Editing an antibody Fv against D-ribose pyranase

Target, D-ribose pyranase: MKKGGILNPAICSLLAELGHMDELLIVDAGYPLPPDGHVIDLTLTPGIPRFLDVLRAVAEELVIESITVASEITEFSPKLYQEILKIVGDVDVDEIPHHEFKEQSLGVKGIIRTAEFTPYANVRLLSGSAF

Starting Fv: VH: QVQLQQSDAELVKPGASVKISCKASGYIFILHQMHWVKQKPEQGLEWIGYIQALLDIAKYNEKFKGKATLTADKSSSTAYMQLNSLTSEDSAVYFCKMKFPHYWGQGTTLTVSS VL: DIVMTQSQKFMSTSLGNRVSVTCKASQNIGNRLAWFQQKPGQSPKTLIYSASSRFSGVPDRFTGSGSGTDFTLTINNVQSEDLAEYFCQQHRGNPLTFGGGTKLEIK

Folding the sequences together gives this model.
């Protein structure tokens, strides 16, 4: 039995498969899911799991080169955005309109869906090199 | 709506220091990195670095380590760049810039002359 | 460091023509490229972000294309106010780097 870290086997497998420049999404409960996407749906009940809890767990195990968020997050969920920045730390951060975020994210390696209801609680993570 | 207002042009002597300011408005200052860029006609544009006020972290282009010091004042939404040990090679226009959205300050001309 | 190369330093064209400004990255940068316009005596202005998205207020005659290493800014129906220098910039990795610029002359 693992002492700590991510226990979910699908998430562990996804993170192990990510190469340099691969991307993954962590999204809120309302994010539109592509019909043929690789989705790991963690929703249990509203607010469980929370977006930030999932992000924190992933960030401890993934080398993050940069992140992308919807620019609307600055207006609608600024406190959540501050917590995202504290978790990911000093990485490059891109902001684009939400409709472009959804379009650009169609090709990601995997999508982790949370039960978060805070607006625009979605992040695209660019995997970096451990070297 | 987003505005980056830089301090006025400076004329200084070699060996001095200067502190250039960039006052931000129209957005939540601590959510975004404030970048600094140097422009000389024959050398083009060079990235100096950024300050992230929320994290109190500055990152520098290796070429400017020791030359530039980047700071921020959260209460006034103002970023600062101090340039030390000035030489004629430091004469340039300096811009502050948000990375996203891509807004630029108006520029601050620095002239280092004996 | 990621080197950004704009092979044409100068370009000359006539009003109404189509011009293309190219920019090449020394390694794959995905779509993490912006185009800026700078008129004499002014600060740069953003034209294109994410390689192909027009910034707010930019006329639709400006289009960006490409991904990976090869990028193009296309100006259709060139106007007299397009007399400027055009720079690409990558933001895939630090240090952030700019192309050397392309000056557009209108004759």
């Amino acid at each position: 039995m693992k002492k700590g870290g991510i226990l979910n086997p699908a998430i562990c497998s996804l993170l192990a498969e990510l190469g340099h420049m691969d991307e993954l999404l962590i999204v809120d409960a309302g994010y539109p899911l592509p019909p043929d996407g690789h989705v790991i749906d963690l929703t249990l009940t509203p607010g469980i799991p929370r977006f930030l809890d999932v992000l924190r767990a992933v960030a401890e195990e993934l080398v993050i080169e940069s992140i992308t968020v919807a620019s609307e997050i600055t207006e609608f969920s600024p406190k959540l955005y501050q917590e995202i920045l504290k978790i990911v730390g000093d990485v490059d951060v891109d902001e684009i309109p939400h409709h472009e975020f959804k379009e650009q994210s169609l090709g990601v390696k995997g999508i982790i869906r949370t039960a978060e209801f805070t607006p625009y609680a979605n992040v695209r993570l660019l995997s970096g090199s451990a070297f | 709506q987003v505005q980056l207002q830089q301090s006025d042009a400076e004329l200084v002597k070699p060996g001095a220091s200067v502190k250039i300011s960039c006052k931000a408005s129209g957005y939540i200052f601590i959510l975004h990195q404030m970048h600094w860029v140097k422009q000389k006609p024959e050398q083009g544009l060079e990235w100096i670095g950024y300050i992230q006020a929320l994290l109190d972290i500055a990152k520098y282009n290796e070429k400017f380590k020791g030359k530039a010091t980047l700071t921020a004042d959260k209460s006034s939404s103002t970023a600062y760049m101090q340039l030390n040990s000035l030489t004629s090679e430091d004469s340039a226009v300096y811009f502050c810039k948000m990375k996203f959205p891509h807004y630029w300050g108006q520029g601050t001309t620095l002239t280092v002359s004996s | 460091d990621i080197v950004m190369t704009q092979s044409q330093k100068f370009m000359s064209t006539s009003l109404g023509n189509r011009v293309s400004v190219t920019c090449k990255a020394s390694q794959n940068i995905g779509n993490r490229l912006a185009w800026f316009q700078q008129k004499p005596g002014q600060s740069p202005k953003t034209l294109i972000y994410s390689a192909s998205s027009r910034f707010s207020g930019v006329p639709d005659r400006f289009t960006g294309s490409g991904s990976g290493t090869d990028f193009t800014l296309t100006i259709n129906n060139v106007q007299s106010e397009d007399l400027a220098e055009y720079f690409c910039q990558q933001h895939r990795g630090n240090p952030l780097t700019f192309g050397g610029g392309t000056k557009l002359e209108i004759k």

The site centres on an acidic stretch of loop and strand running through D90, D92, D94 and E95. The heavy chain (HC) also meets a helical surface that includes P78, Y81, Q82, L85 and K86, while the light chain (LC) reaches M21, E65, I96 and E100.

Binder residues always carry HC or LC, and unprefixed residues are the target's. Numbering is sequential along each chain. Every structure and effect described here is computed by a model, not measured. Each step edits the working design, the best so far, beginning with the starting Fv.

1. Is the LC H91Y variant a stronger binder? Prediction: No, it binds about as well. This CDR-L3 histidine only grazes D92 and D94, and the larger tyrosine ring engages them no further. The working design is unchanged.

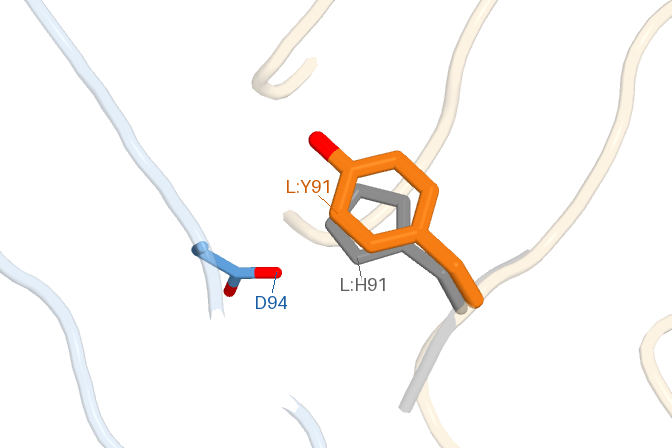
LC H91Y near D94, with the old side chain in gray, the new one in orange and the target in blue. Throughout, dashed lines are the polar contacts of just the one model drawn; only those that persist from model to model count as bonds in the text.

2. What's the verdict on HC I28V? Prediction: Neutral. Binding is essentially unchanged. The CDR-H1 isoleucine rests against P78, whereas the shorter valine makes no lasting contact, which suggests this packing contributes little. The isoleucine stays.

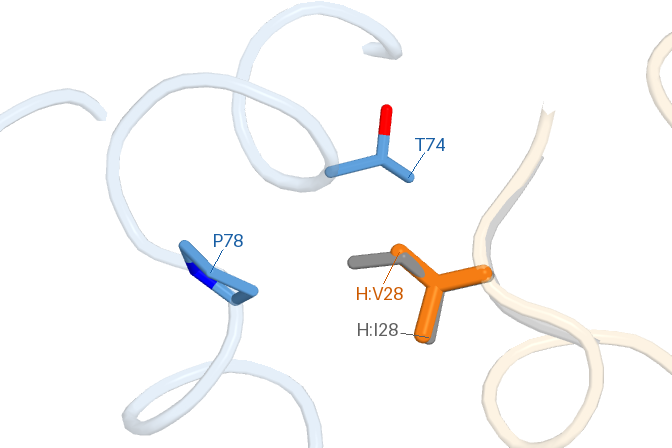
HC I28V beside T74 and P78.

3. Does HC L31R + LC N94D impair binding to the target? Prediction: Yes, severely. HC L31, in CDR-H1, lies against T74, Y81 and Q82, and LC N94, in CDR-L3, brushes D92. The variant cannot be placed reliably, so its contacts are unknown. A charge in the leucine's packing site could be costly, as could a carboxylate near D92, but neither is tested separately. Both edits are dropped.

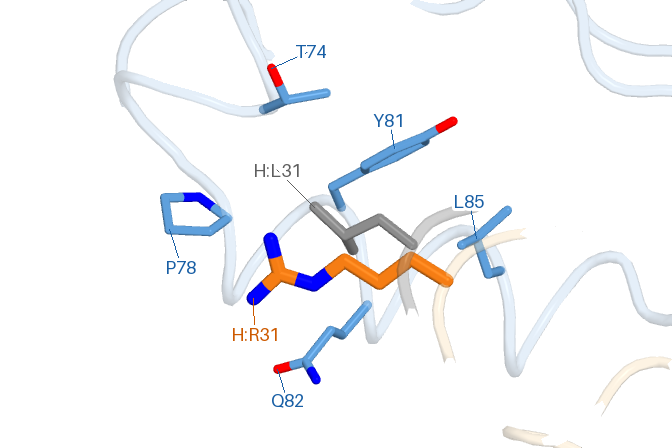
HC L31R with T74, P78, Y81, Q82 and L85.

4. Is the HC L54G + LC H91V variant a stronger binder? Prediction: No, it's a much weaker binder. HC L54, in CDR-H2, nestles against Q82, L85 and K86, and glycine has no side chain to fill that space. The LC valine only skims D92. Salt bridges from HC K99 to D94 and LC R32 to E23 also disappear. Lost helix packing is a plausible cause, though the valine may contribute. Neither edit is kept.

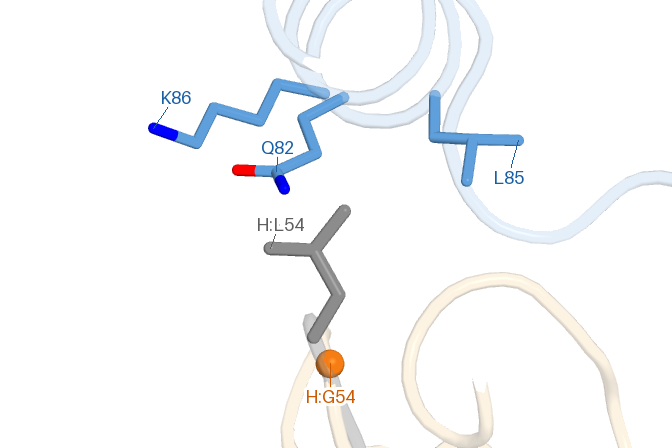
HC L54G facing Q82, L85 and K86.

5. What's the verdict on HC F100Q + LC H91N? Prediction: Unfavourable, with weaker binding. HC F100, in CDR-H3, lies across D94 and E95. Glutamine still touches D94 but exchanges the E95 packing for a hydrogen bond to its backbone, while the LC asparagine remains marginal. These contacts do not reveal which edit is responsible, and both are set aside.

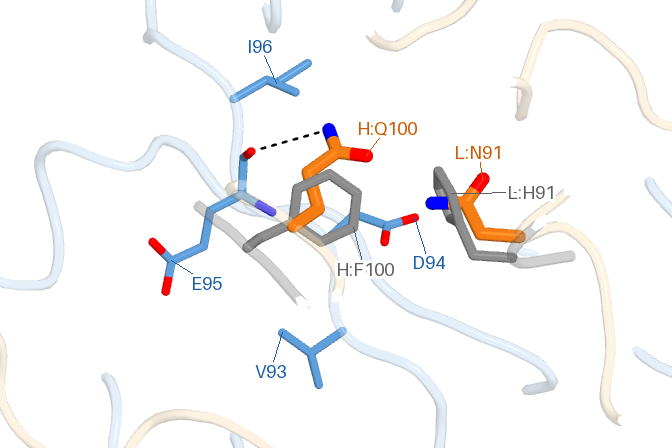
HC F100Q + LC H91N along V93, D94, E95 and I96.

6. Does LC N28F impair binding? Prediction: No, binding is left intact. The CDR-L1 asparagine hardly reaches M21, and phenylalanine settles against it. An aromatic ring suits methionine, but the pairing brings no evident benefit and is not adopted.

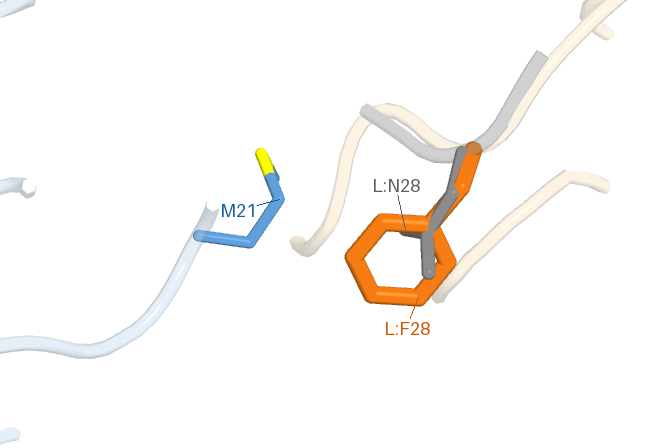
LC N28F next to M21.

7. Is the HC F100V + LC P95R variant a stronger binder? Prediction: Yes, stronger. Valine keeps the contact with D94 and gives up E95. LC position 95, in CDR-L3, has no persistent target contact before or after. Elsewhere, HC Q33 gains a hydrogen bond to D90 and LC R32 a salt bridge to D92, while HC K59 loses its bridge to D90. The loops may settle better around the acidic stretch, but neither edit can take the credit alone. Both enter the working design.

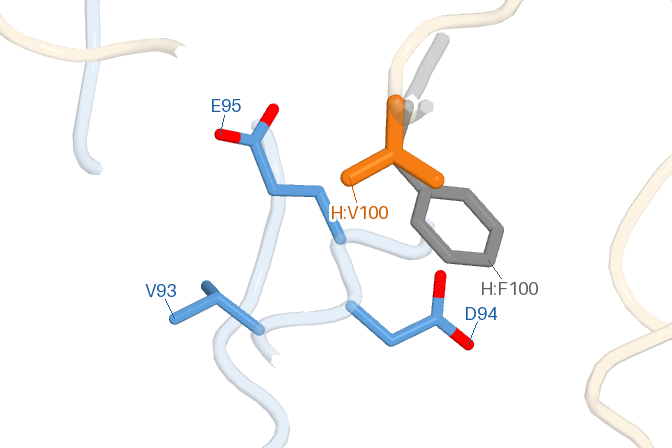
HC F100V beside V93, D94 and E95.

8. What's the verdict on HC Y50K + HC L55Y? Prediction: Unfavourable, as binding weakens. Both sit in CDR-H2. Lysine replaces the hydrogen bond and packing of HC Y50 on D90 with a salt bridge. HC Y55 covers G89 and D90, as leucine does, and adds hydrogen bonds to their backbone. However, HC Q33 loses its bond to D90, so the new contacts may come at a neighbour's expense. The pair is discarded.

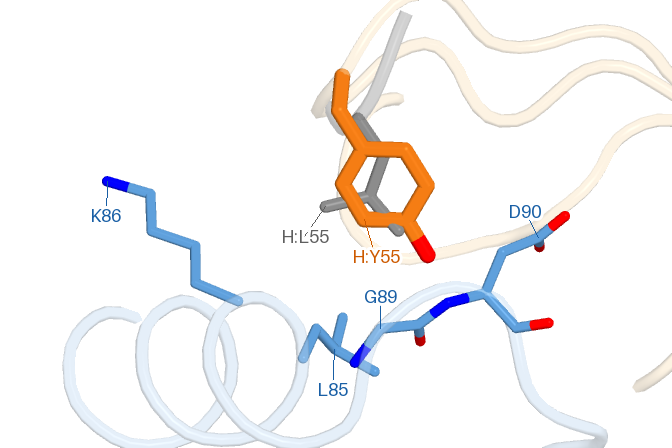
HC L55Y with L85, K86, G89 and D90.

9. Does HC L55R impair binding? Prediction: Yes, binding is greatly impaired. Arginine keeps the G89 contact and hydrogen-bonds to the K86 backbone, but loses leucine's packing on D90. A long, positive side chain near K86 probably suits this spot less well than a compact nonpolar one. Leucine stays.

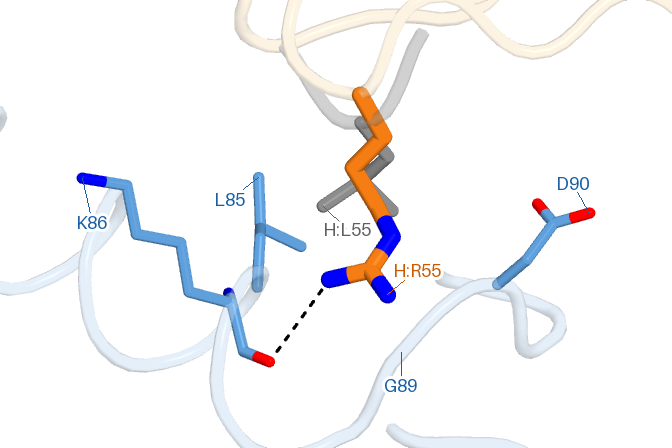
HC L55R near K86, G89 and D90.

10. Is the HC Q52W + HC V100N variant a stronger binder? Prediction: No, it binds about as well. The CDR-H2 glutamine only skirts L85 and D90, while tryptophan presses against L85 and V93. Asparagine retains valine's D94 contact and adds a hydrogen bond. Losses nearby may offset these gains: HC Q33 stops bonding to D90, and HC Y50 and HC L54 shed some packing. Neither edit is carried forward.

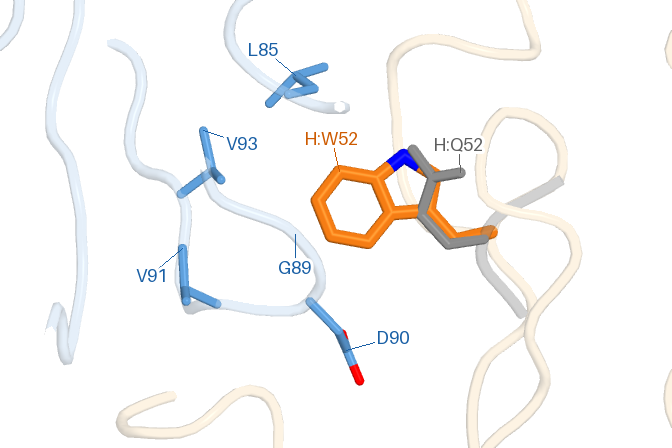
HC Q52W among L85, D90, V91 and V93.

11. What's the verdict on HC Y50K alone? Prediction: Neutral, with binding much the same. A salt bridge to D90 again replaces tyrosine's hydrogen bond and packing, apparently an even trade. This points to HC L55Y, alone or in combination, as the liability in step 8. The working design keeps HC Y50.

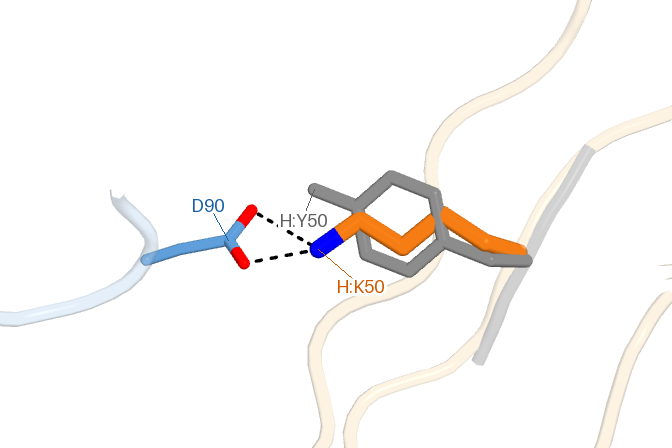
HC Y50K next to D90.

12. Does HC L31Y impair binding? Prediction: Yes, by a wide margin. Leucine touches Y81 and Q82. Tyrosine also reaches P78 and L85 and hydrogen-bonds to the P78 backbone, but HC I28 comes off P78 and HC K99 loses its bond to the V93 backbone. The site may have little room for anything larger than leucine, which would also fit the arginine in step 3. The edit is dropped.

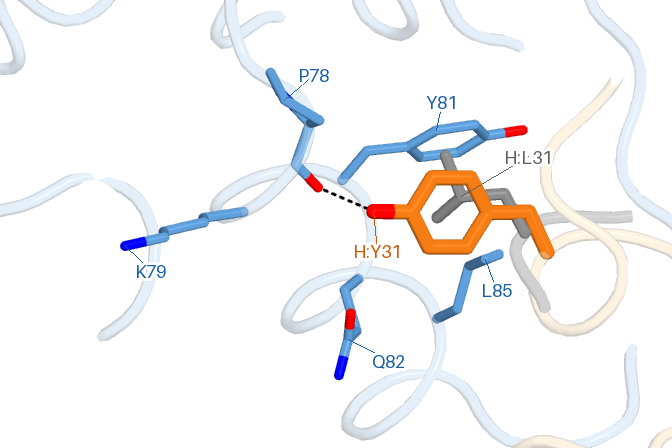
HC L31Y against P78, Y81, Q82 and L85.

13. Is the HC K59R + LC S50R variant a stronger binder? Prediction: No, it binds similarly. The original residues, in CDR-H2 and CDR-L2, make only glancing contact. HC R59 forms a salt bridge with D90, and LC R50 pairs with E100 while leaning on I96. Meanwhile HC K99 loses its V93 backbone bond and HC V100 leaves D94, perhaps cancelling the benefit. The working design stands.

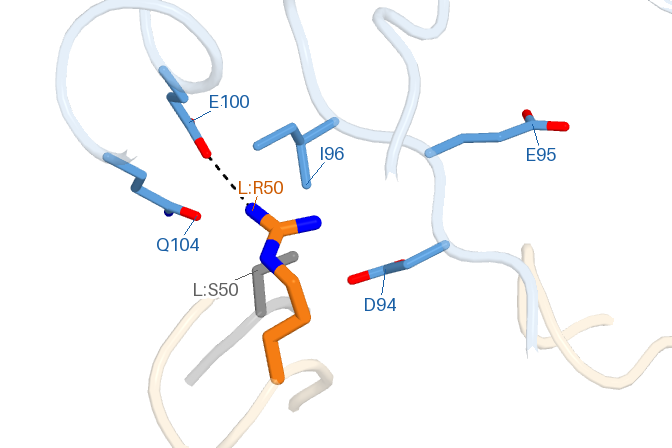
LC S50R near D94, I96, E100 and Q104.

14. What's the verdict on LC Y49V? Prediction: Neutral. Binding hardly changes. This framework tyrosine rests on I96 and P97, and valine loses touch with both, so the ring appears dispensable. With no gain, the edit is not kept.

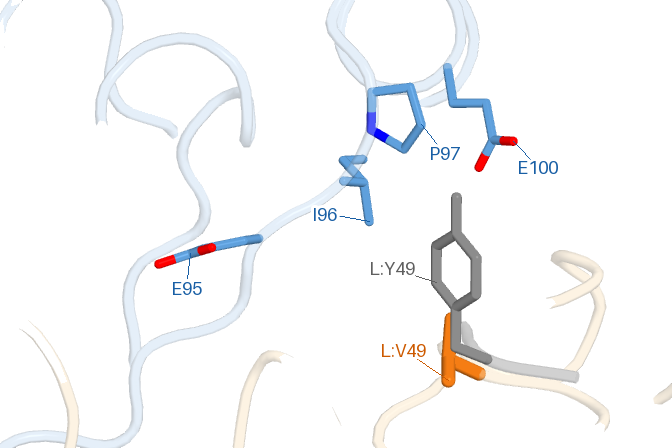
LC Y49V beside I96, P97 and E100.

15. Does LC R32K impair binding? Prediction: No, it improves binding. Either residue at this CDR-L1 position forms salt bridges with D92 and D94. Lysine gives up arginine's hydrogen bond to S66 and shifts its packing from D94 to D92, while LC H91 gains a hydrogen bond to D94. The smaller charged group may fit the aspartates better and leave room for the histidine. The edit joins the working design.

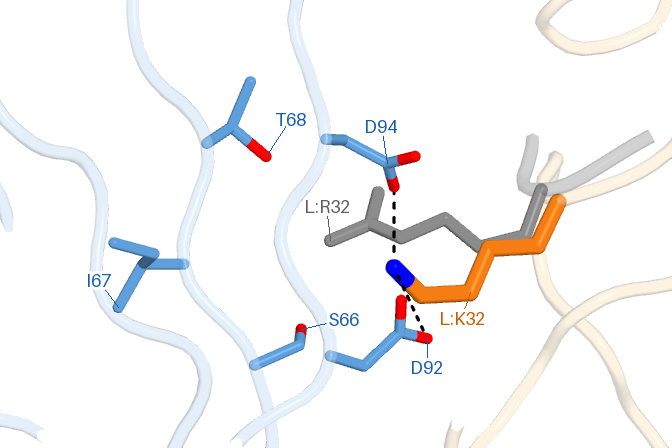
LC R32K with S66, D92 and D94.

16. Is the LC N94H variant a stronger binder? Prediction: No, it's a weaker binder. Asparagine now hydrogen-bonds to the V91 backbone and lies against D92. Histidine bonds to the D90 backbone instead and rests on D90 and V91. Despite gains elsewhere, HC Q33 and HC K99 lose their hydrogen bonds to D90 and V93, and LC K32 its packing on D92. The ring seems to disturb the central network, and asparagine stays.

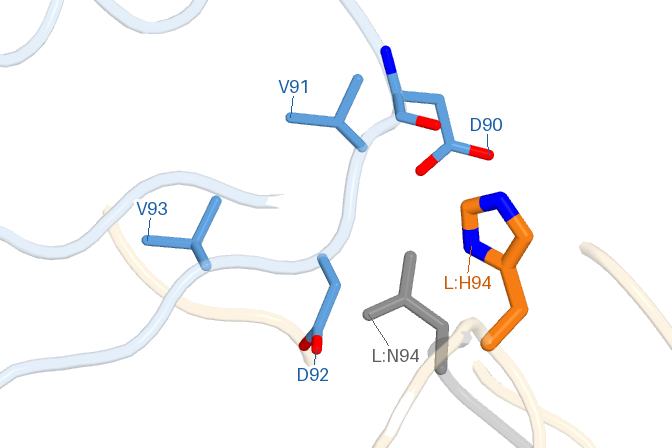
LC N94H along D90, V91, D92 and V93.

The best design is HC F100V + LC P95R + LC R32K. It is predicted to bind far better than the starting Fv, with a confidently modelled interface.

Final Fv: VH: QVQLQQSDAELVKPGASVKISCKASGYIFILHQMHWVKQKPEQGLEWIGYIQALLDIAKYNEKFKGKATLTADKSSSTAYMQLNSLTSEDSAVYFCKMKVPHYWGQGTTLTVSS VL: DIVMTQSQKFMSTSLGNRVSVTCKASQNIGNKLAWFQQKPGQSPKTLIYSASSRFSGVPDRFTGSGSGTDFTLTINNVQSEDLAEYFCQQHRGNRLTFGGGTKLEIK

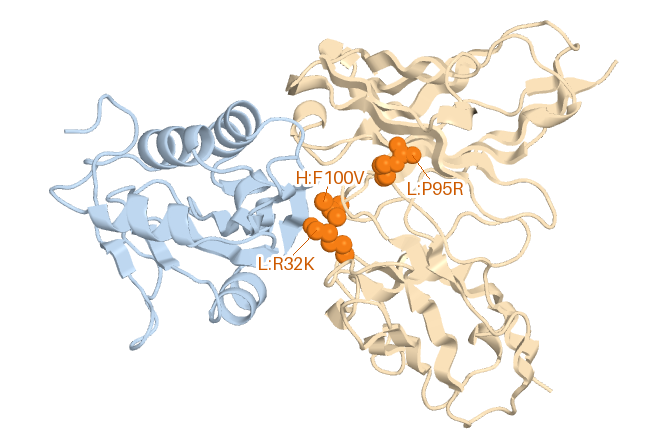
The final complex, with the target pale blue, the binder pale orange and the side chains that differ from the start as orange spheres.

The predictions favour a well-fitted polar network along the target's acidic stretch. Lysine is preferred to arginine at LC position 32, where it pairs with D92 and D94 alongside hydrogen bonds from LC H91. HC K99 engages D92 and the V93 backbone, and LC N94, preferred to histidine, holds the V91 backbone. HC Q33 and HC Y50 hydrogen-bond to D90, though lysine can replace the tyrosine. Valine at HC position 100 is favoured together with LC P95R, and their separate contributions are unknown.

Against the helix and adjoining loop, the predictions favour leucine at HC positions 31 and 55, and probably at HC position 54. They argue against tyrosine or arginine at the first two and, less certainly, against glycine at the third. Extra packing or salt bridges toward M21, I96 and E100 bring little predicted benefit, and new contacts deserve caution whenever they displace existing ones at the centre.